# Tuning a nanobody against a DUF1653 protein

The target, a DUF1653 domain-containing protein from Xanthomonadaceae: MDHLPPLPSLALGQYRHFKGGRYEVLGVVRSSETLEPLVLYRPLDSDIGMWVRPYAMFVEQVEVKGIERPRFEFVE

The starting nanobody (VHH): QVQLQESGGGLVQAGGSLRLSCAASGTISSINAAGWYRQAPGKEREFVATIYSGGLTVYADSVKGRFTISRDNAKNTVYLQMNSLKPEDTAVYYCAVFKAGSSLTSYWGQGTQVTVSS

The two are predicted to dock like this:
């Protein structure tokens, strides 16, 4: 494969979900089925394993009681 | 089999704008991503921008804030709006599309020349 599009960047480490949960971002990966960039992350408040979520949804703003805030906010 | 045709290139003064188009034809079902690449004389082809079927866009740092990639699904066409052009943007611009599968498939256009004069 020549010149596959690069994955978007995302700071690795701890994030806070807008509902208060804490998560660790481990990387950005590519779906082999759709090429879509996915964020690989895990909850810090439980031991249920790793999750993936579309990059666009991970980095989007959400509206909470009329106020825009990040769905996941980088902490460290 | 997918065929791509770029258009919209040309000569423009620094600070100007151009809009590139990439029309796709042939068997175009299930295209997962489309993008623009460029190659200046004596340099390697470099990534410019991509748009995924879900709408996510990704840009090279050198063009972020100046270039915008978009698509019109009804026309099977991908666009690159280039604003605030600099002489460093002078290159042949190539459209590419990517299809996932058991093996990744890419299709490329022949390129369109963009020349930015100082």

The site combines the target's proline-rich N-terminal loop (M1 to P8), a strand-and-loop stretch from R30 to P37, and helical Y55 and A56. The nanobody meets it with all three CDRs and with framework residues Y37, R45, F47 and W108. Numbering is sequential along each chain, rather than by an antibody scheme.

All structures and effects on binding here are computed predictions, not measurements. Each trial mutates the parent, the best nanobody so far, and is compared with it.

## CDR3 and the target's N-terminus

Trial 1 makes L104→A + S106→I, and predicted binding is stronger. The small A104 gives up target M1 but still reaches L4 and L35. Position 106 trades a polar serine near target M1 for an isoleucine against H3 and L4, while binder F98 loses H3. Moving hydrophobic bulk from 104 to 106 may suit this greasy corner, though neither mutation is tested alone. This variant becomes the parent.

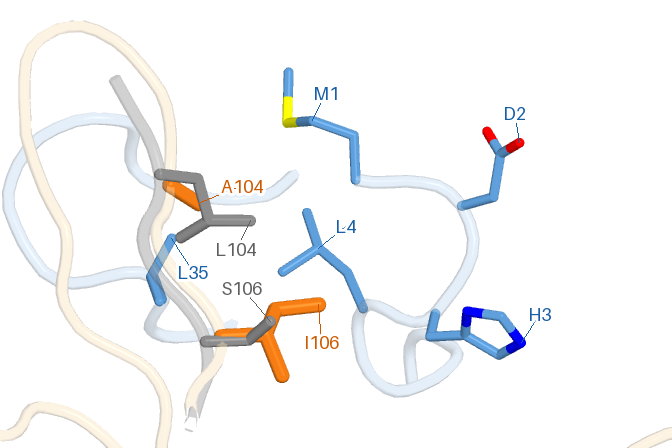
L104→A + S106→I near target M1, H3, L4 and L35, with old side chains gray, new ones orange and target residues blue. Each close-up shows one of several predicted models, with close polar atoms joined by dashes; the discussion ignores those that don't recur across predictions.

## CDR2 and CDR3 around the L35–P37 stretch

Trial 2, L56→F + A104→L, scores below the parent. F56 adds target P8 and A56 to the leucine's contacts with P37 and Y55, but L104 reaches nothing that alanine does not. Binder V58, A100 and I106 lose target P8, T34 and H3, respectively, so the added bulk may cost its neighbors more than it brings.

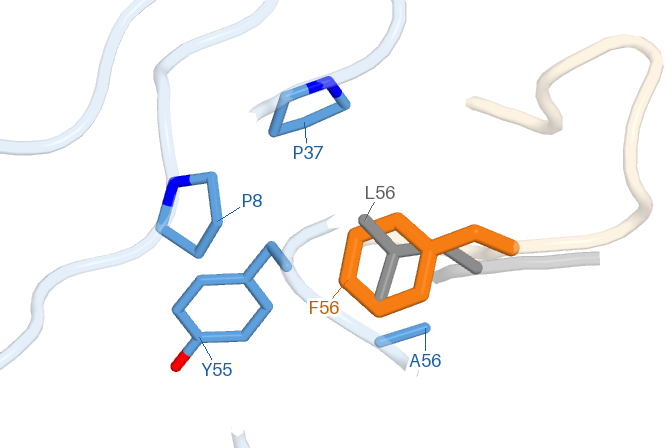
L56→F beside target P8, P37, Y55 and A56.

With Y52→K + L56→I in trial 3, predicted affinity decreases sharply, and the nanobody cannot be placed reliably. In the parent, Y52 lies across target L35, E36 and P37. Lysine could in principle pair with that glutamate, but it lacks the ring's flat surface, and isoleucine also changes the shape offered to target P37 and Y55.

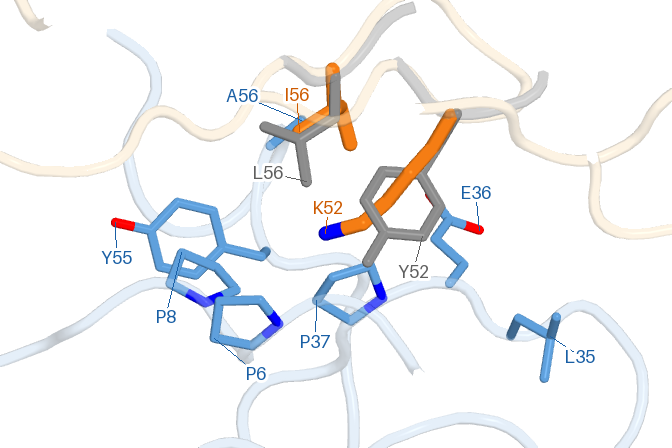
Y52→K + L56→I, overlaid on the parent's pose, near target L35, E36, P37 and Y55.

In trial 4, T50→L + A100→E comes out far behind in the prediction, again without a dependable binding mode. The parent's T50 touches target P5, and its A100 sits against E33, T34 and L35. Leucine may crowd the proline, while glutamate would bring a negative charge close to target E33.

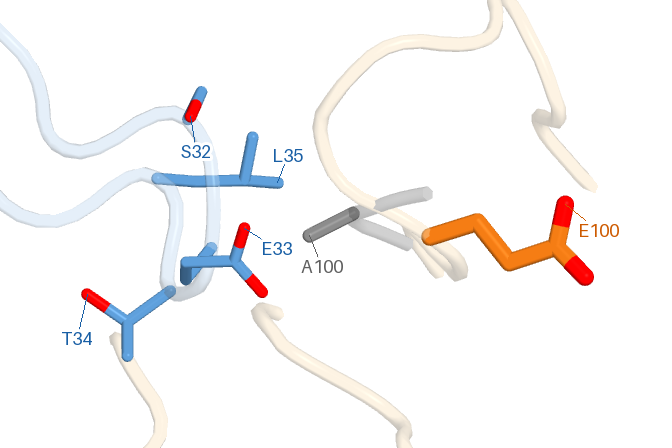
A100→E near target S32, E33, T34 and L35.

Trial 5 combines S53→R + L56→F + A104→L, and predicted binding is weaker. Neither serine nor arginine at 53 engages the target consistently. F56 adds target A56, L104 adds M1 and binder F98 gains L35. However, binder N32 loses its hydrogen bond to the target's T34 backbone, V58 loses P8 and A100 loses E33. As in trial 2, local gains come with losses elsewhere.

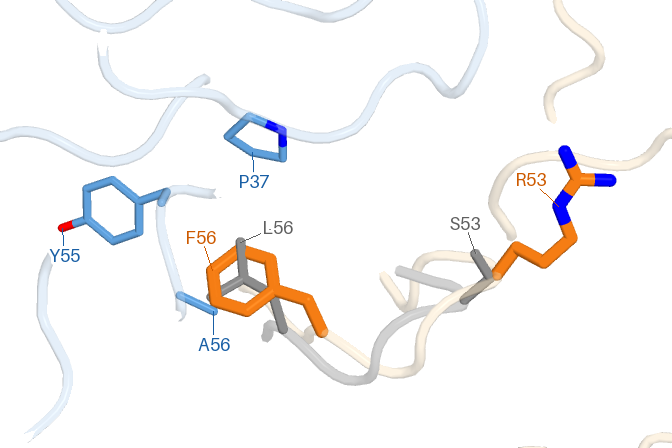
S53→R + L56→F with target P37, Y55 and A56.

Predicted affinity decreases in trial 6, with V58→I + A104→S. I58 simply keeps the valine's contact with target P8. S104 only grazes target M1 and L35, and both it and binder I106 lose L4. A hydroxyl is plausibly a poor match for this leucine-lined patch.

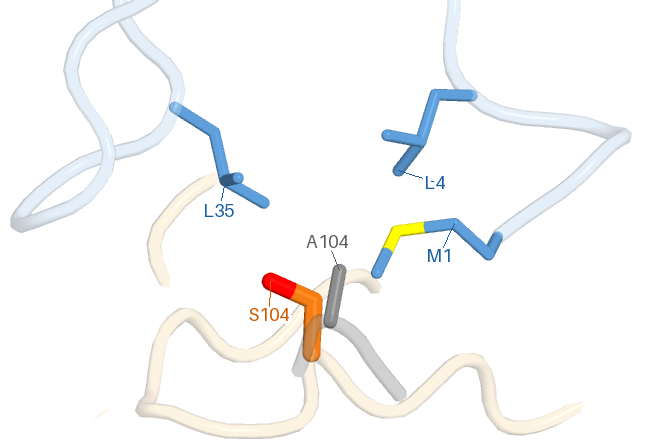
A104→S near target M1, L4 and L35.

Trial 7, A104→D + I106→L, is predicted to be severely damaging and leaves the binding mode uncertain. Aspartate would put a charge where alanine meets target L4 and L35, and burying a charge without a partner is costly. Leucine also reshapes the side chain facing target H3 and L4, so either mutation could contribute.

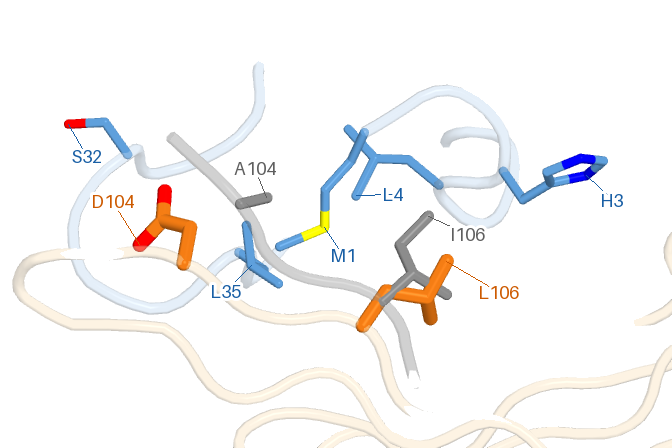
A104→D + I106→L near target H3, L4 and L35.

## CDR2 and the target's prolines

The T50→D + L56→R variant of trial 8 scores far below the parent, with no trustworthy placement. Both mutations introduce charge at largely nonpolar contacts: target P5 for position 50, and P37 and Y55 for position 56. Proline rings probably offer little to make up for the water these charges would shed.

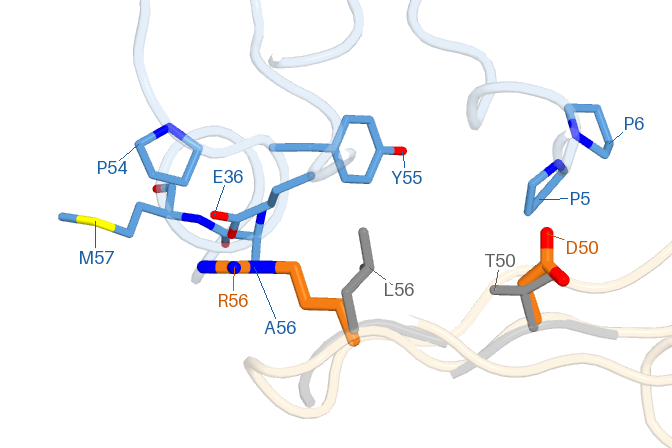
T50→D + L56→R, overlaid on the parent's pose, near target P5, Y55 and A56.

Trial 9 tries Y52→W + F98→Y, and predicted binding is much weaker. No reliable complex emerges, although both positions stay aromatic. Tryptophan may not fit the tyrosine's place along target L35 to P37, and the new hydroxyl at 98 may lack room or a partner beside target L4 and P5.

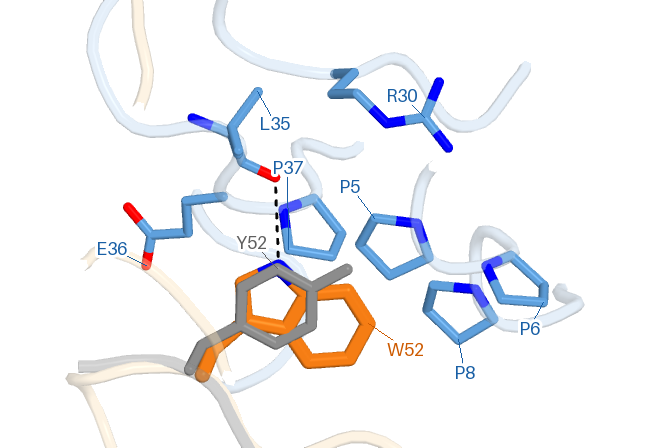
Y52→W near target L35, E36 and P37.

For trial 10, Y52→L + V58→L + G101→R, predicted affinity falls steeply and the pose is unresolved. The mutations remove the ring over target L35 to P37, lengthen the side chain at P8, and replace a glycine that just brushes S32 with a large cation. Their effects cannot be separated.

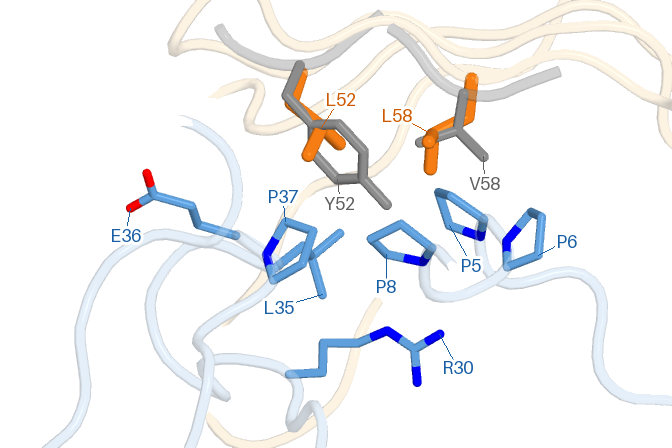
Y52→L + V58→L near target P8, L35, E36 and P37.

L56→M + I106→L, in trial 11, comes out far behind in the prediction. M56 adds target A56 and binder F98 picks up H3 and L35, but L106 exchanges H3 and L4 for the terminal M1. Binder A104 also loses target L4, V58 loses P8, and N32 loses its hydrogen bond to T34. The looser hold on target L4 suggests that isoleucine's branching matters at 106.

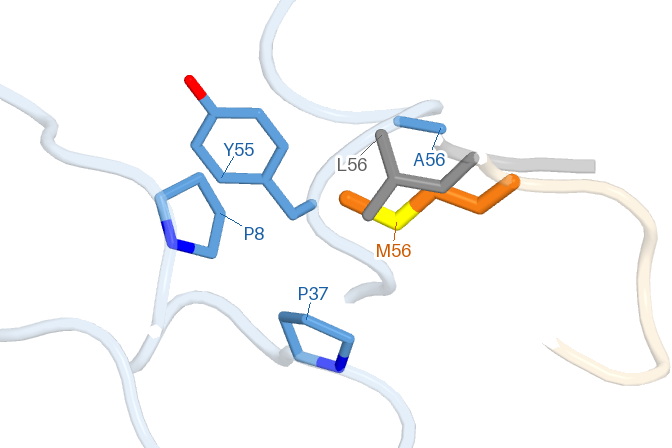
L56→M beside target P8, P37, Y55 and A56.

Trial 12 makes G54→S + L56→F + V58→F, which scores above the parent. Where glycine has no steady contact, S54 hydrogen-bonds to target E36. F56 adds target A56 to P37 and Y55, and F58 extends from P8 onto P6 and L7. Aromatic faces stack well against prolines, which may help offset the loss of binder N32's hydrogen bond to target T34. F56 also appears in trials 2 and 5, so its value may depend on its companions. All three mutations are carried forward.

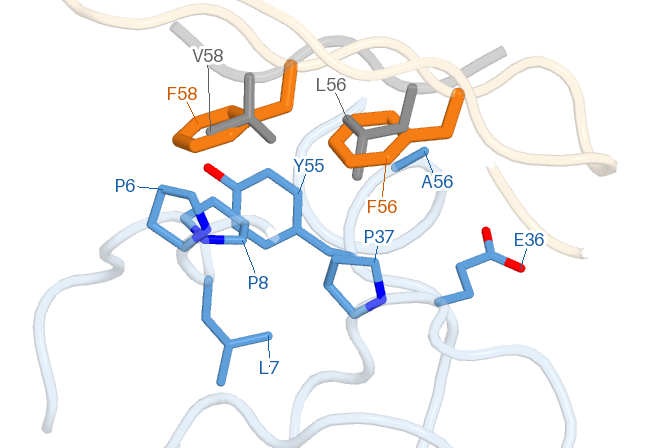
L56→F + V58→F with target P6, L7, P8, P37, Y55 and A56.

## The central contacts and their flanks

In trial 13, F98→K + I106→F is predicted to be highly damaging. K98 leaves target L4 and P5 to touch L35 and hydrogen-bond to the E33 backbone. F106 keeps target H3 but swaps L4 for L35. The nanobody shifts, and its N32 and A100 both lose target L35. The new hydrogen bond apparently cannot replace the nonpolar fit around L4.

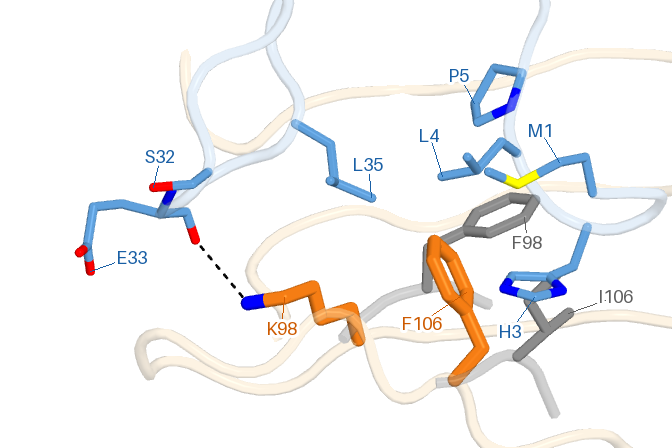
F98→K + I106→F near target H3, L4, P5, E33 and L35.

Predicted binding is far weaker with Y52→H + F98→H in trial 14. The smaller H52 only skims the surface that tyrosine covers. H98 keeps target L4 and P5 and hydrogen-bonds to the H3 backbone, but binder Y37 loses its own bond and contact there, and F47 loses P5. The new bond thus seems to come at the framework's expense.

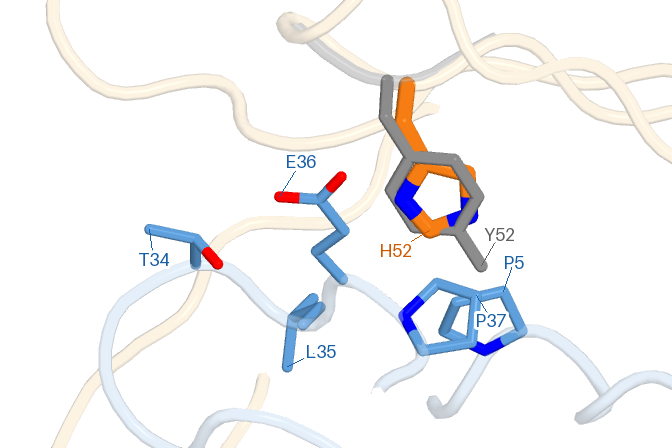
Y52→H near target P5, T34, L35, E36 and P37.

Trial 15, F58→W + A100→D, comes out behind in the prediction. Despite its size, W58 retains only target P8, giving up P6 and L7. D100 loses L35 and makes only faint contact with target S32 and E33, perhaps repelled by the glutamate. Binder N32 also loses target L35, and I106 loses L4.

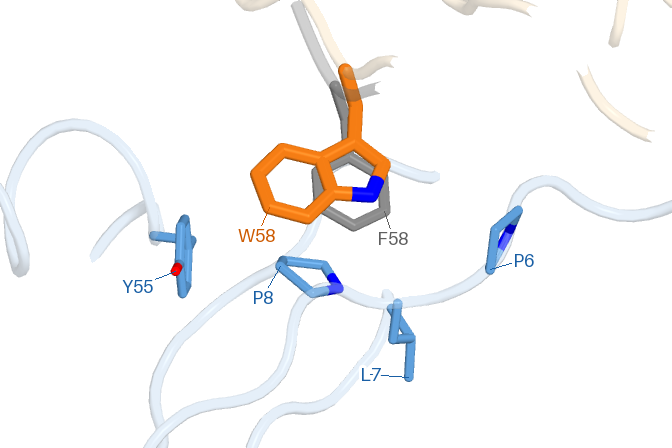
F58→W beside target P6, L7 and P8.

With N32→S + Y52→Q, trial 16 scores well below the parent and yields no convincing complex. In this parent, N32 touches target T34 and L35 and hydrogen-bonds to the E33 backbone. Serine may be too short to do the same, and glutamine lacks the ring that covers target L35 to P37.

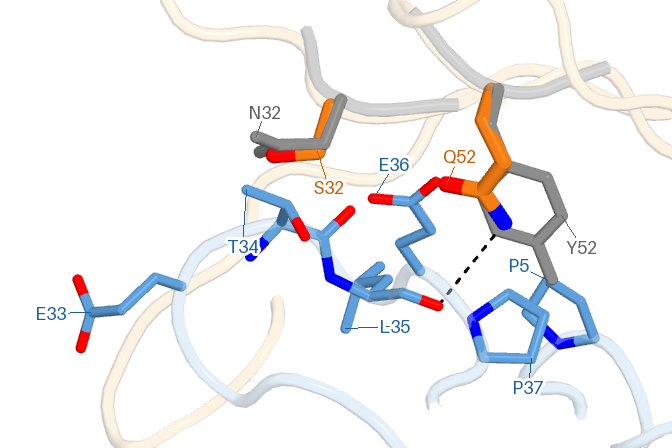
N32→S + Y52→Q near target E33, T34, L35, E36 and P37.

Trial 17 makes T50→V + F98→M, and predicted affinity increases. The contacts do not explain why: V50 still meets target P5, and M98 still meets L4 and P5. Valine replaces threonine's hydroxyl with a methyl, and methionine is more flexible than phenylalanine, so either might fit this nonpolar surface more comfortably. The pair joins the parent.

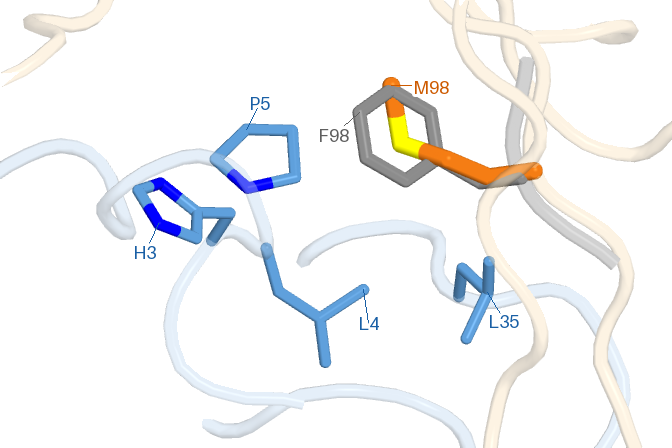
F98→M near target H3, L4, P5 and L35.

Y52→P + K99→H, in trial 18, is predicted to be very damaging, and the binding mode is undetermined. The parent's K99 has only a glancing contact with target L35. Proline at 52 removes the much broader contact along target L35 to P37 and may distort CDR2, making it the likelier cause.

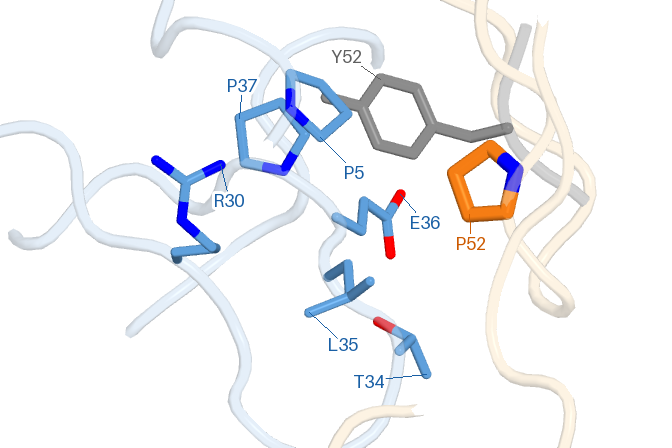
Y52→P near target L35, E36 and P37.

In trial 19, N32→P + F58→E + M98→F makes predicted binding much weaker. P32 keeps target T34 but loses L35, and E58 keeps P8 but loses P6 and L7. The restored F98 adds target L35, while binder I106 loses L4. A charge probably serves the proline-rich loop less well than an aromatic ring.

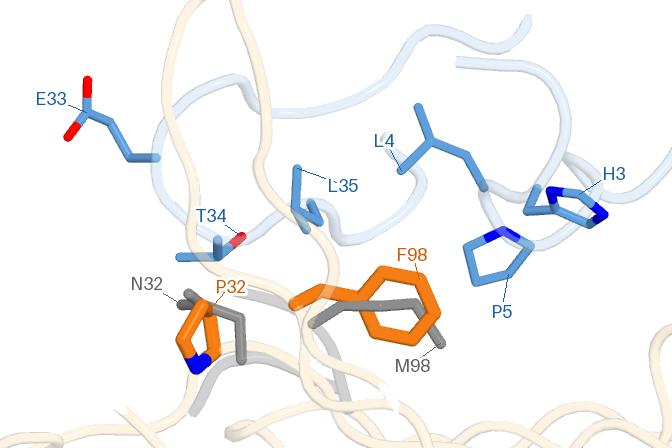
N32→P + M98→F near target L4, P5, T34 and L35.

## The whole interface

The best design comes from trial 17 and carries T50→V + G54→S + L56→F + V58→F + F98→M + L104→A + S106→I. It comes out far ahead of the starting nanobody in the prediction, although its modelled interface is only moderately confident.

Its sequence: QVQLQESGGGLVQAGGSLRLSCAASGTISSINAAGWYRQAPGKEREFVAVIYSSGFTFYADSVKGRFTISRDNAKNTVYLQMNSLKPEDTAVYYCAVMKAGSSATIYWGQGTQVTVSS

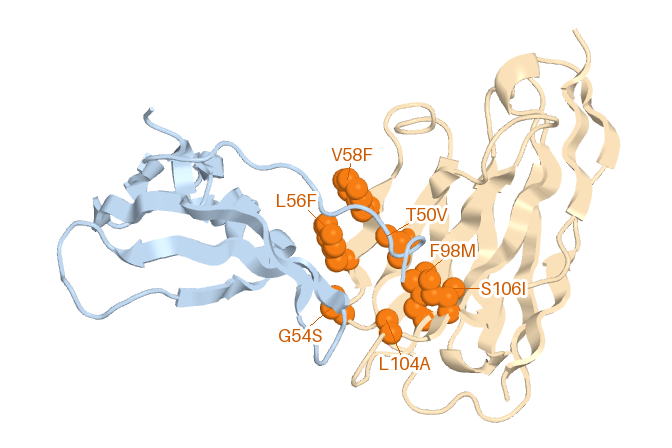
The final complex, with the target pale blue, the nanobody pale orange and side chains that differ from the start as orange spheres.

## What this target wants

The predictions favor a closely fitted, mostly nonpolar surface, though mutations always come in groups and single-position preferences are inferences. Around target H3 to P6, they favor binder V50, a flexible M98, a small A104 and a branched I106, supported by framework Y37, R45, F47 and W108. Phenylalanines at binder 56 and 58 cover target P6 to P8, P37, Y55 and A56, while S54 offers a hydroxyl to E36.

Along target E33 to P37, the predictions favor keeping binder N32, a small neutral A100 and especially Y52, since every variant replacing that tyrosine scores far below its parent. They argue against charges facing the target's prolines and leucines, acids near its E33, and added bulk that costs neighboring residues their contacts, particularly with target L4.